Designing a minibinder against a CENP-V/GFA domain-containing protein

The target was a CENP-V/GFA domain-containing protein from Paracoccaceae.

Target sequence: MRWTCNCGQVELSVTPGDGTRIVCYCASCQRFANAFGAGDTLDPAGGADLYQTAPDRVTITKGADKLSWVKFTPKGPNRWFTTCCRTPMANSLGTRAIPFATVLSHNIDDKSGLGPVIARVNRKDATQTITEDPGSAGKAIRAFIWRALRSRLSGRYKRNPFFDANGTLIADGSPVDD

Starting minibinder: SEALKREMVSILIEDFEFLPDQPMVQEFMAKYAAKRAAGEPVAPEDADLAELLFQLEAGEQDTDELYDSLMRVLGFQ

A model of the two together, with the target as the first chain:
Amino acid sequence: MRWTCNCGQVELSVTPGDGTRIVCYCASCQRFANAFGAGDTLDPAGGADLYQTAPDRVTITKGADKLSWVKFTPKGPNRWFTTCCRTPMANSLGTRAIPFATVLSHNIDDKSGLGPVIARVNRKDATQTITEDPGSAGKAIRAFIWRALRSRLSGRYKRNPFFDANGTLIADGSPVDD
Amino acid sequence: SEALKREMVSILIEDFEFLPDQPMVQEFMAKYAAKRAAGEPVAPEDADLAELLFQLEAGEQDTDELYDSLMRVLGFQ
Repeated sequence: MRWTCNCGQVELSVTPGDGTRIVCYCASCQRFANAFGAGDTLDPAGGADLYQTAPDRVTITKGADKLSWVKFTPKGPNRWFTTCCRTPMANSLGTRAIPFATVLSHNIDDKSGLGPVIARVNRKDATQTITEDPGSAGKAIRAFIWRALRSRLSGRYKRNPFFDANGTLIADGSPVDD
Repeated sequence: SEALKREMVSILIEDFEFLPDQPMVQEFMAKYAAKRAAGEPVAPEDADLAELLFQLEAGEQDTDELYDSLMRVLGFQ
């Protein structure tokens, strides 16, 4: 699958099949979209469509020098966006030791590789009633545990698009304000 | 093998202790607890996951206990 920013200068390659598609309604996901003028990428109830996968399945194929990140909370993820057109792109942790990545599905060209939405999570923050099936958060959590364990045992977690060879983030960002 | 078992448990202790603090996981655990309090049936796989998450939150260190819980969650037992 190919993720492309709004202006075309940044591209990701995302290998399908090992990830889980979730919709997250948390206030932080909504804040990320709205602060970047991308509120139209949320569903009517404020849900962000995310592809949760292992970081080694994600490659920055174009525009790696056009990235930055923001944190909205001290314990929250690094929220990656493109500096060329301010397109919300992905979420990571502050360390590659925990192999976690989400890619925002809106800008993925061919969505057939995402699979079905398996869970709608953090629903207390939804801005209106959600009529869709909430699915199984347990299935998504189990899938993460299995992906992360395989990544650690194989050593693949060291291949992370958001970190350099020394385990340092590839771009400067804006840490959380108090 | 015994070496693989210990490595898997070591990864679980070191790298997954953050899971109980995640809002998505807290939502799952709250829903699980509410079903139990109401006497509603819970899926066996959700009960297995909830037990592992309780062990991680409690700081469980017993290799056999954690390995058995992990194998149930992954569907190998």

All structures and binding outcomes here are computer predictions, not measurements.

The first variant carried Met8Trp and Pro23Tyr. The binder's Met8, in helix 1, had rested against the target's Leu153, while Pro23 in helix 2 only grazed the target's Asn122. The pair was predicted to be strongly deleterious. No reliable bound arrangement emerged, so neither bulky ring could be singled out, and the starting design remained the parent, the best design so far.

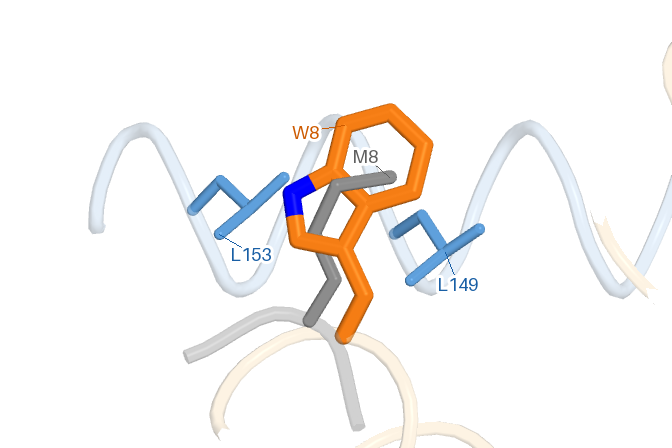
Met8Trp beside target Leu149 and Leu153, with the old side chain gray, the new one orange and target residues blue. Dashes in these pictures mark polar contacts in a single prediction; the text follows the consensus of the predictions, so the two can differ.

Phe28Gln and Val73Gln replaced a helix 2 ring lying on the target's Gly138 and Ile141, and a helix 4 valine touching its Arg142. This was a much poorer predicted binder, again without a trustworthy pose. Polar amides may have been ill suited to covering the nonpolar surface there.

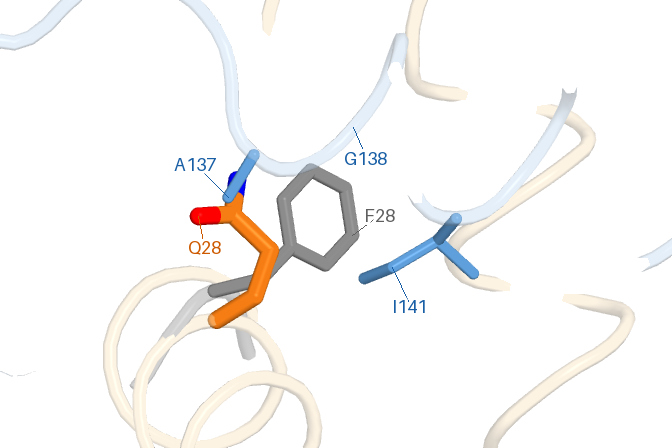
Phe28Gln with target Ala137, Gly138 and Ile141.

Next came Tyr32Met, Glu57Ala and Phe76His. Of the old residues, only Phe76 in helix 4 had steadily touched the target, at Trp146. The modelled interaction got stronger, and all three swaps entered the parent. None of the new side chains made a lasting contact, although the binder's Leu4 now reached the target's Leu153. The contacts did not readily explain the gain.

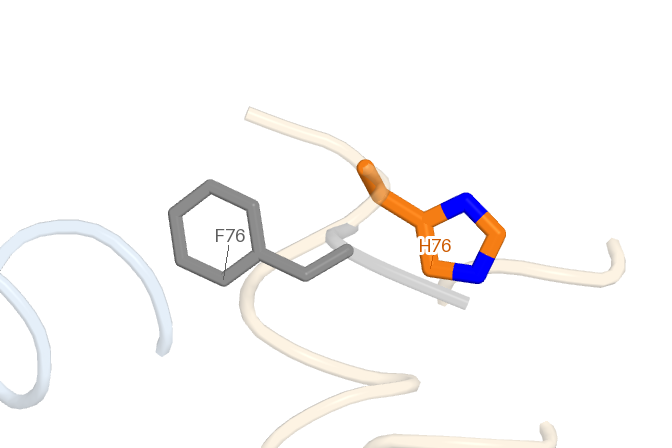
Phe76His, with the old binder laid onto the new pose and no target residue near enough to draw.

Asp15Leu removed a salt bridge from helix 1 to the target's Arg152, and the accompanying Gly75Ala changed a helix 4 position with no steady contact. Together they were predicted to be highly beneficial, and both were kept. Leu15 settled against the target's Ile98, Phe144 and Ala148, while the binder's Glu14 took over the bridge to Arg152. Binder Phe18 also reached target Phe100 and binder Asp21 paired with target Lys75, though Met8 and Phe16 gave up some packing. Leucine probably suited this greasy patch better than a charge, which is costly to bury. Ala75 made no contact but might have contributed by steadying its helix.

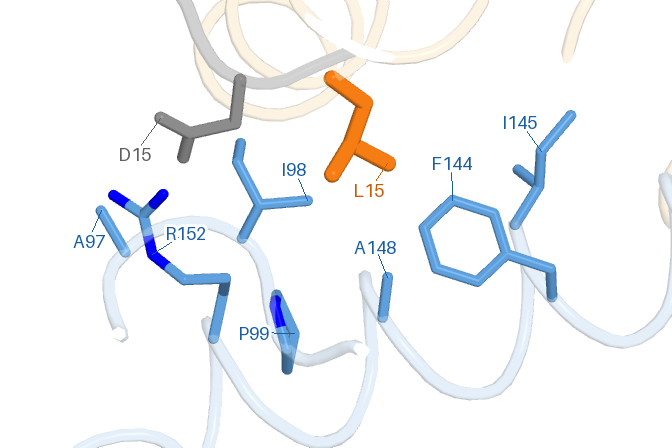
Asp15Leu among target residues including Ile98, Phe144, Ala148 and Arg152.

Another variant combined Phe18Tyr, Val73Ala and Gln77Asn. Phe18 had nestled among the target's Leu93, Ile98, Phe100 and Phe144, Val73 had touched Arg142, and the terminal Gln77 had lain against Arg142 and Trp146. The set was predicted to be neutral and was not kept. Tyr18 retained its neighbors except Phe100, Ala73 only brushed Arg142, and Asn77 hydrogen bonded to that arginine but left Trp146. The binder's Leu15 lost Phe144, and its Asp46 lost a bridge to Arg142. The new hydrogen bonds may have offset these losses.

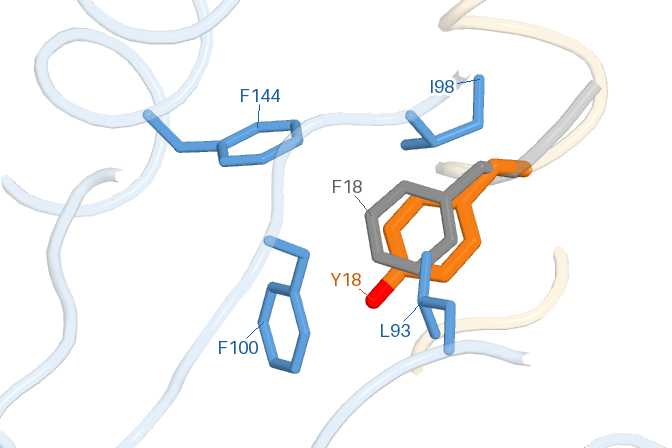
Phe18Tyr with target Leu93, Ile98, Phe100 and Phe144.

Leu49Asp put a charge in helix 3, where leucine had covered the target's Gly138, Ile141 and Arg142. It came with Asp68Arg, which had no steady contact to lose. Predicted binding hardly moved, and the parent stood. Asp49 formed a salt bridge with Arg142 as the binder's Asp46 lost its own, so one bridge seemed simply to replace another.

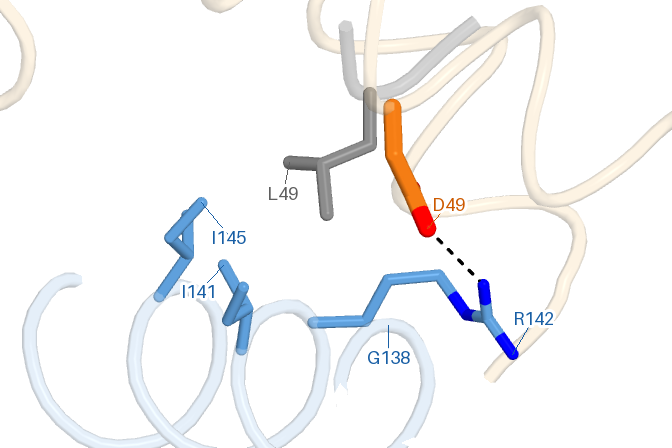
Leu49Asp with target Gly138, Ile141, Arg142 and Ile145.

Glu7Arg altered a helix 1 residue leaning on the target's Leu153, while Lys35Arg and Arg36Glu altered helix 2 residues clear of the target. The swaps were predicted to be harmless but brought no gain. Arg7 kept the Leu153 contact and hydrogen bonded to the backbone of target Arg152, a bond that may have been worth little in competition with water.

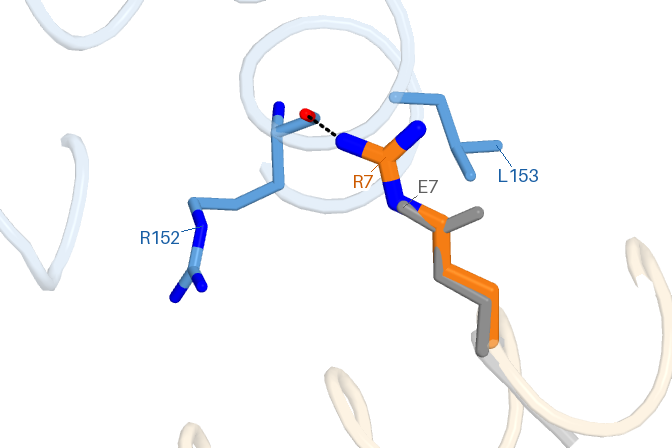
Glu7Arg with target Arg152 and Leu153.

Glu7Ala, Glu14Asp and Leu19Val shortened three helix 1 side chains, which had respectively touched the target's Leu153, bridged to Arg152, and covered Phe144 and Ile145. The modelled interaction stayed about as strong, leaving the parent in place. Asp14 preserved the bridge, but Ala7 and Val19 barely reached the target. The binder's Leu15 lost Phe144, while its Met8 gained Leu149. Full-length side chains appeared dispensable at these positions.

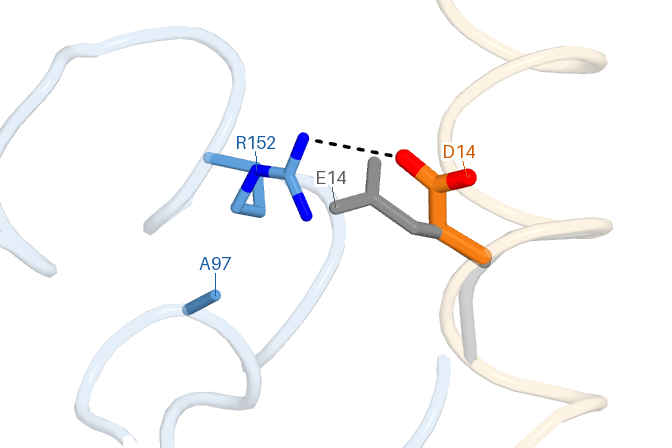
Glu14Asp with target Ala97 and Arg152.

Glu7Arg returned at the contact with target Leu153, now alongside Glu51Arg, a helix 3 position off the interface. This was expected neither to help nor to hurt, and it was set aside. Arg7 made the same backbone hydrogen bond to Arg152, again with no evident benefit, and Arg51 found no partner.

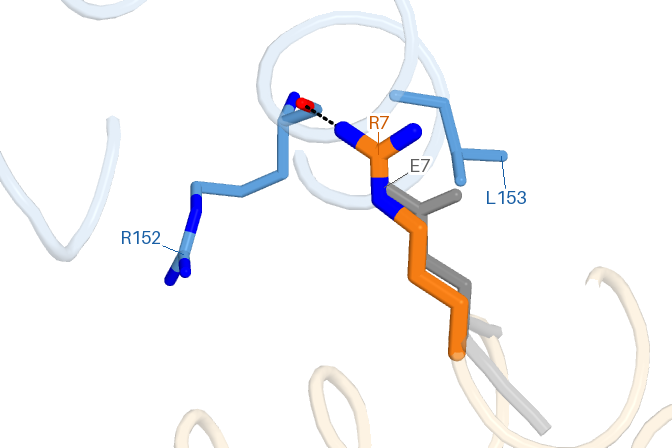
Glu7Arg near target Arg152 and Leu153.

Leu70Lys, Leu74Ile and Gln77Met reworked helix 4 and the tail. Leu70 had touched the target's Leu149, Leu74 its Trp146, and Gln77 both Arg142 and Trp146. The result was a poorer predicted binder. Lys70 and Ile74 made no steady contact, whereas Met77 lay on Ile145 and Trp146. Despite some new packing elsewhere, the binder also lost its contacts with target Phe100 and Lys75. Loosening helix 4's nonpolar grip plausibly shifted the whole binder.

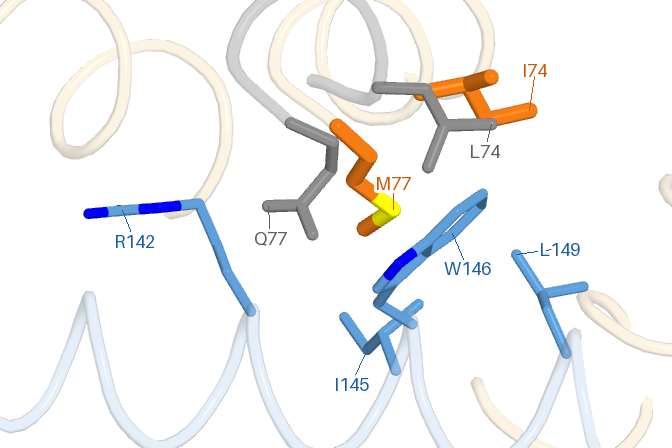
Gln77Met and Leu74Ile near target Arg142, Ile145, Trp146 and Leu149, with the old binder laid onto the new pose.

Glu14Leu, Leu49Phe and Gln77Tyr followed. Glu14 had bridged to the target's Arg152, Leu49 had covered Gly138, Ile141 and Arg142, and Gln77 had met Arg142 and Trp146. The modelled interaction got much weaker. Leu14 only skimmed the target, Phe49 added Ile145 to the old contacts, and Tyr77 left Trp146 while hydrogen bonding to the backbone of Ala143. The binder's His76 lost a contact it had by then made with Arg142. The missing salt bridge was a plausible cause, but so was crowding by the new rings.

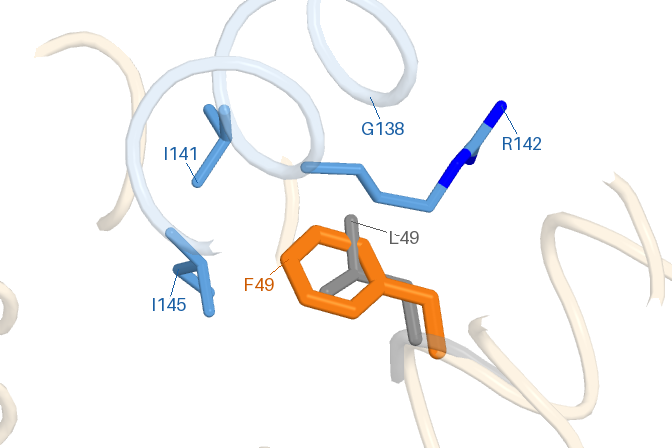
Leu49Phe with target Gly138, Ile141, Arg142 and Ile145.

Leu49Asp again replaced the leucine over the target's Gly138, Ile141 and Arg142, this time with Ile13Arg at a noncontacting helix 1 position. The pair was predicted to be neutral and was dropped. Arg13 stayed clear of the target, and Asp49 took over the Arg142 bridge from Asp46 in another apparently even trade.

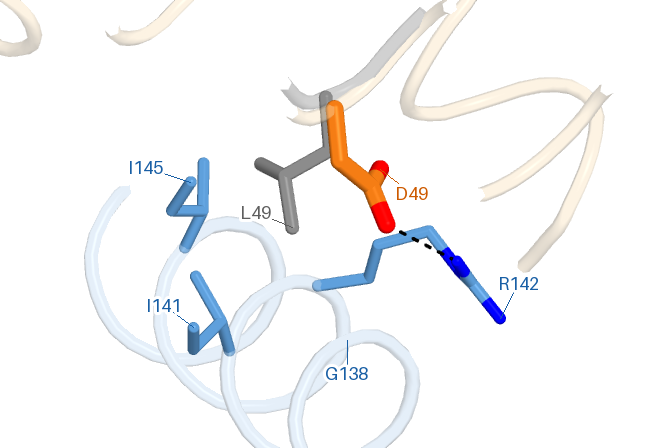
Leu49Asp beside target Gly138, Ile141, Arg142 and Ile145.

In helix 2, Glu27Thr changed a residue hydrogen bonded to the backbone of target Asn122, and Phe28Tyr changed the ring on Gly138 and Ile141. Predicted binding was essentially unchanged, as was the parent. Thr27 lost the bond and Asp46 its bridge, while Tyr28 kept the old packing and touched Ala137 too. Set beside the earlier glutamine variant, this suggested that position 28 favored a ring.

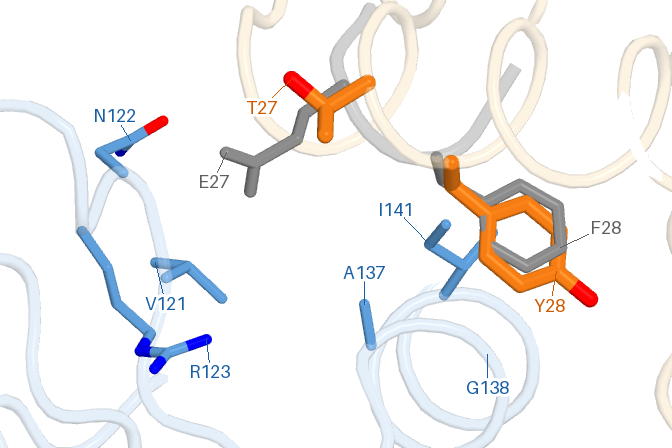
Phe28Tyr and Glu27Thr with target residues including Asn122, Ala137, Gly138 and Ile141.

Pro20Lys, at a helix 1 position with no steady contact, was then paired with Leu49Asp, at the leucine covering target Gly138, Ile141 and Arg142. This combination was expected to help, and it became the parent. Asp49 replaced Asp46 in the Arg142 bridge as before, and Lys20 made no lasting contact. Because the earlier Leu49Asp variants had been neutral, position 20 seemed the likelier source, perhaps because removing proline eased the helix backbone. Neither swap was tested alone, however.

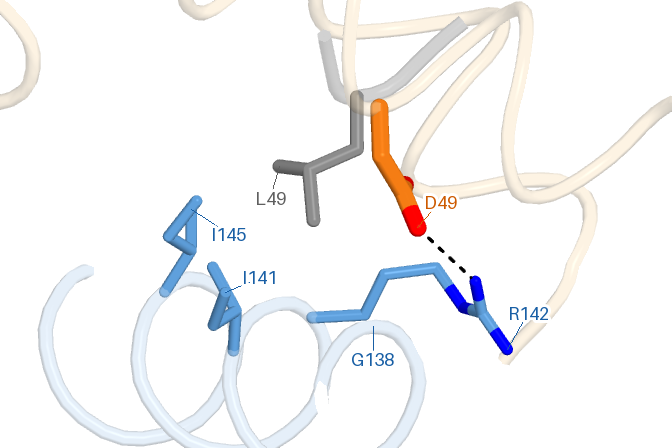
Leu49Asp alongside target Gly138, Ile141, Arg142 and Ile145.

Phe18Gln and Leu19Ile changed the ring among the target's Leu93, Ile98, Phe100 and Phe144, and the leucine on Phe144 and Ile145. They were predicted to be harmful. Gln18 retained only Ile98 and Ile19 only Phe144, while the binder's Leu15, Met24 and Val25 also lost packing. Since valine had been tolerated at 19, losing the ring from its hydrophobic pocket was the more likely cause.

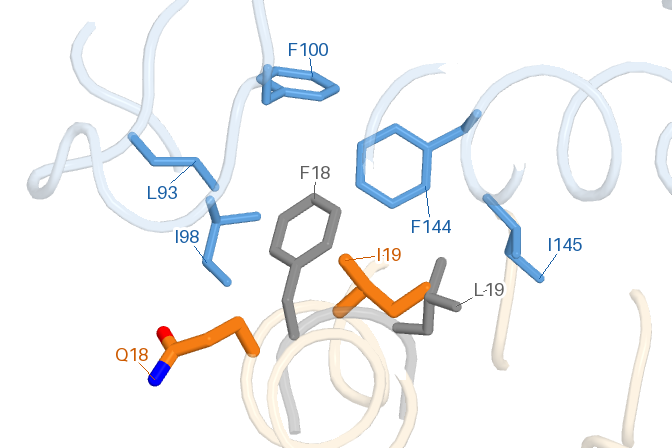
Phe18Gln and Leu19Ile with target Leu93, Ile98, Phe100, Phe144 and Ile145.

Leu15Ser and Leu19Phe replaced the leucines that had together covered the target's Ile98, Phe144, Ile145 and Ala148. The modelled interaction weakened. Ser15 scarcely reached Ile98 and Ala148, Phe19 touched only Phe144, and the binder's Phe18 lost Phe100 and Phe144, with a few new contacts appearing elsewhere. Serine was probably too small and polar for the patch, though the larger ring at 19 could also have displaced Phe18.

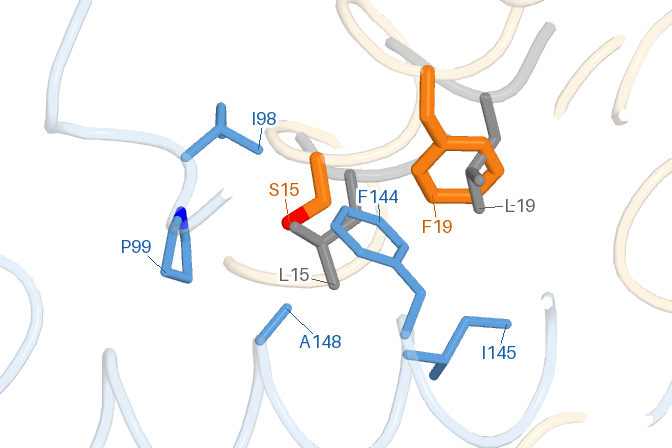
Leu15Ser and Leu19Phe with target Ile98, Pro99, Phe144, Ile145 and Ala148.

Glu7Arg, at the contact with target Leu153, was combined with Lys20Glu, where lysine had made no steady contact. The swaps were predicted to be neutral and were not adopted. Arg7 repeated its backbone hydrogen bond, and Glu20 stayed off the target. Tolerance of the reversed charge suggested that any earlier benefit at 20 came from losing proline rather than gaining lysine.

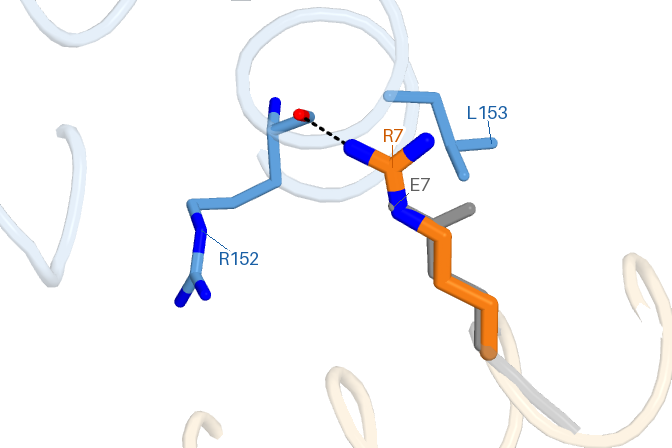
Glu7Arg next to target Arg152 and Leu153.

The best design overall carried Asp15Leu, Pro20Lys, Tyr32Met, Leu49Asp, Glu57Ala, Gly75Ala and Phe76His. It was a far better predicted binder than the start, with a confidently modelled interface.

Final sequence: SEALKREMVSILIELFEFLKDQPMVQEFMAKMAAKRAAGEPVAPEDADDAELLFQLAAGEQDTDELYDSLMRVLAHQ

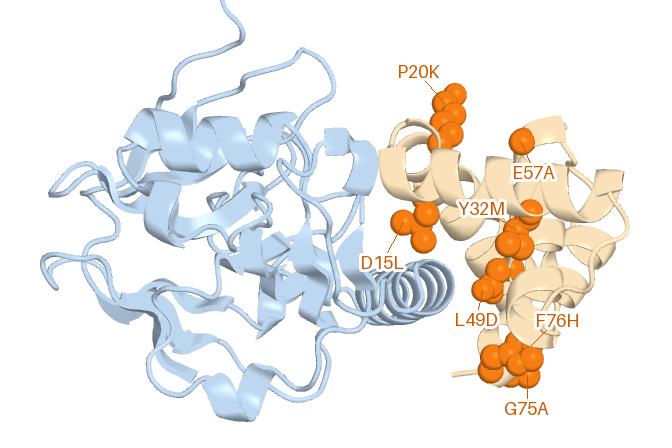
The final complex, with the target pale blue, the binder pale orange and side chains that differ from the start as orange spheres.

The predictions favored a binder that covered the target's hydrophobic helical face and the neighboring loop residues. At its center, they favored leucine at binder position 15, against Ile98, Phe144 and Ala148, and an aromatic ring at 18, among Leu93, Ile98, Phe100 and Phe144. A ring at 28 suited the surface around Gly138 and Ile141. Binder Ile11, Leu19, Met24, Leu70 and Leu74 extended the nonpolar cover, the last two over target Leu149 and Trp146.

Around that core, the favored designs paired acids with the target's positive charges: position 14 with Arg152, 21 with Lys75, and 46 or 49 with Arg142. Positions 7 and 20 accepted either charge, though proline at 20 seemed best replaced. The predictions argued against polar side chains at 15, 18, 28 and 70, against losing the acid at 14, and against bulky new rings at 8, 19, 23, 49 and 77. Since swaps always came in groups, each of these preferences remained an inference.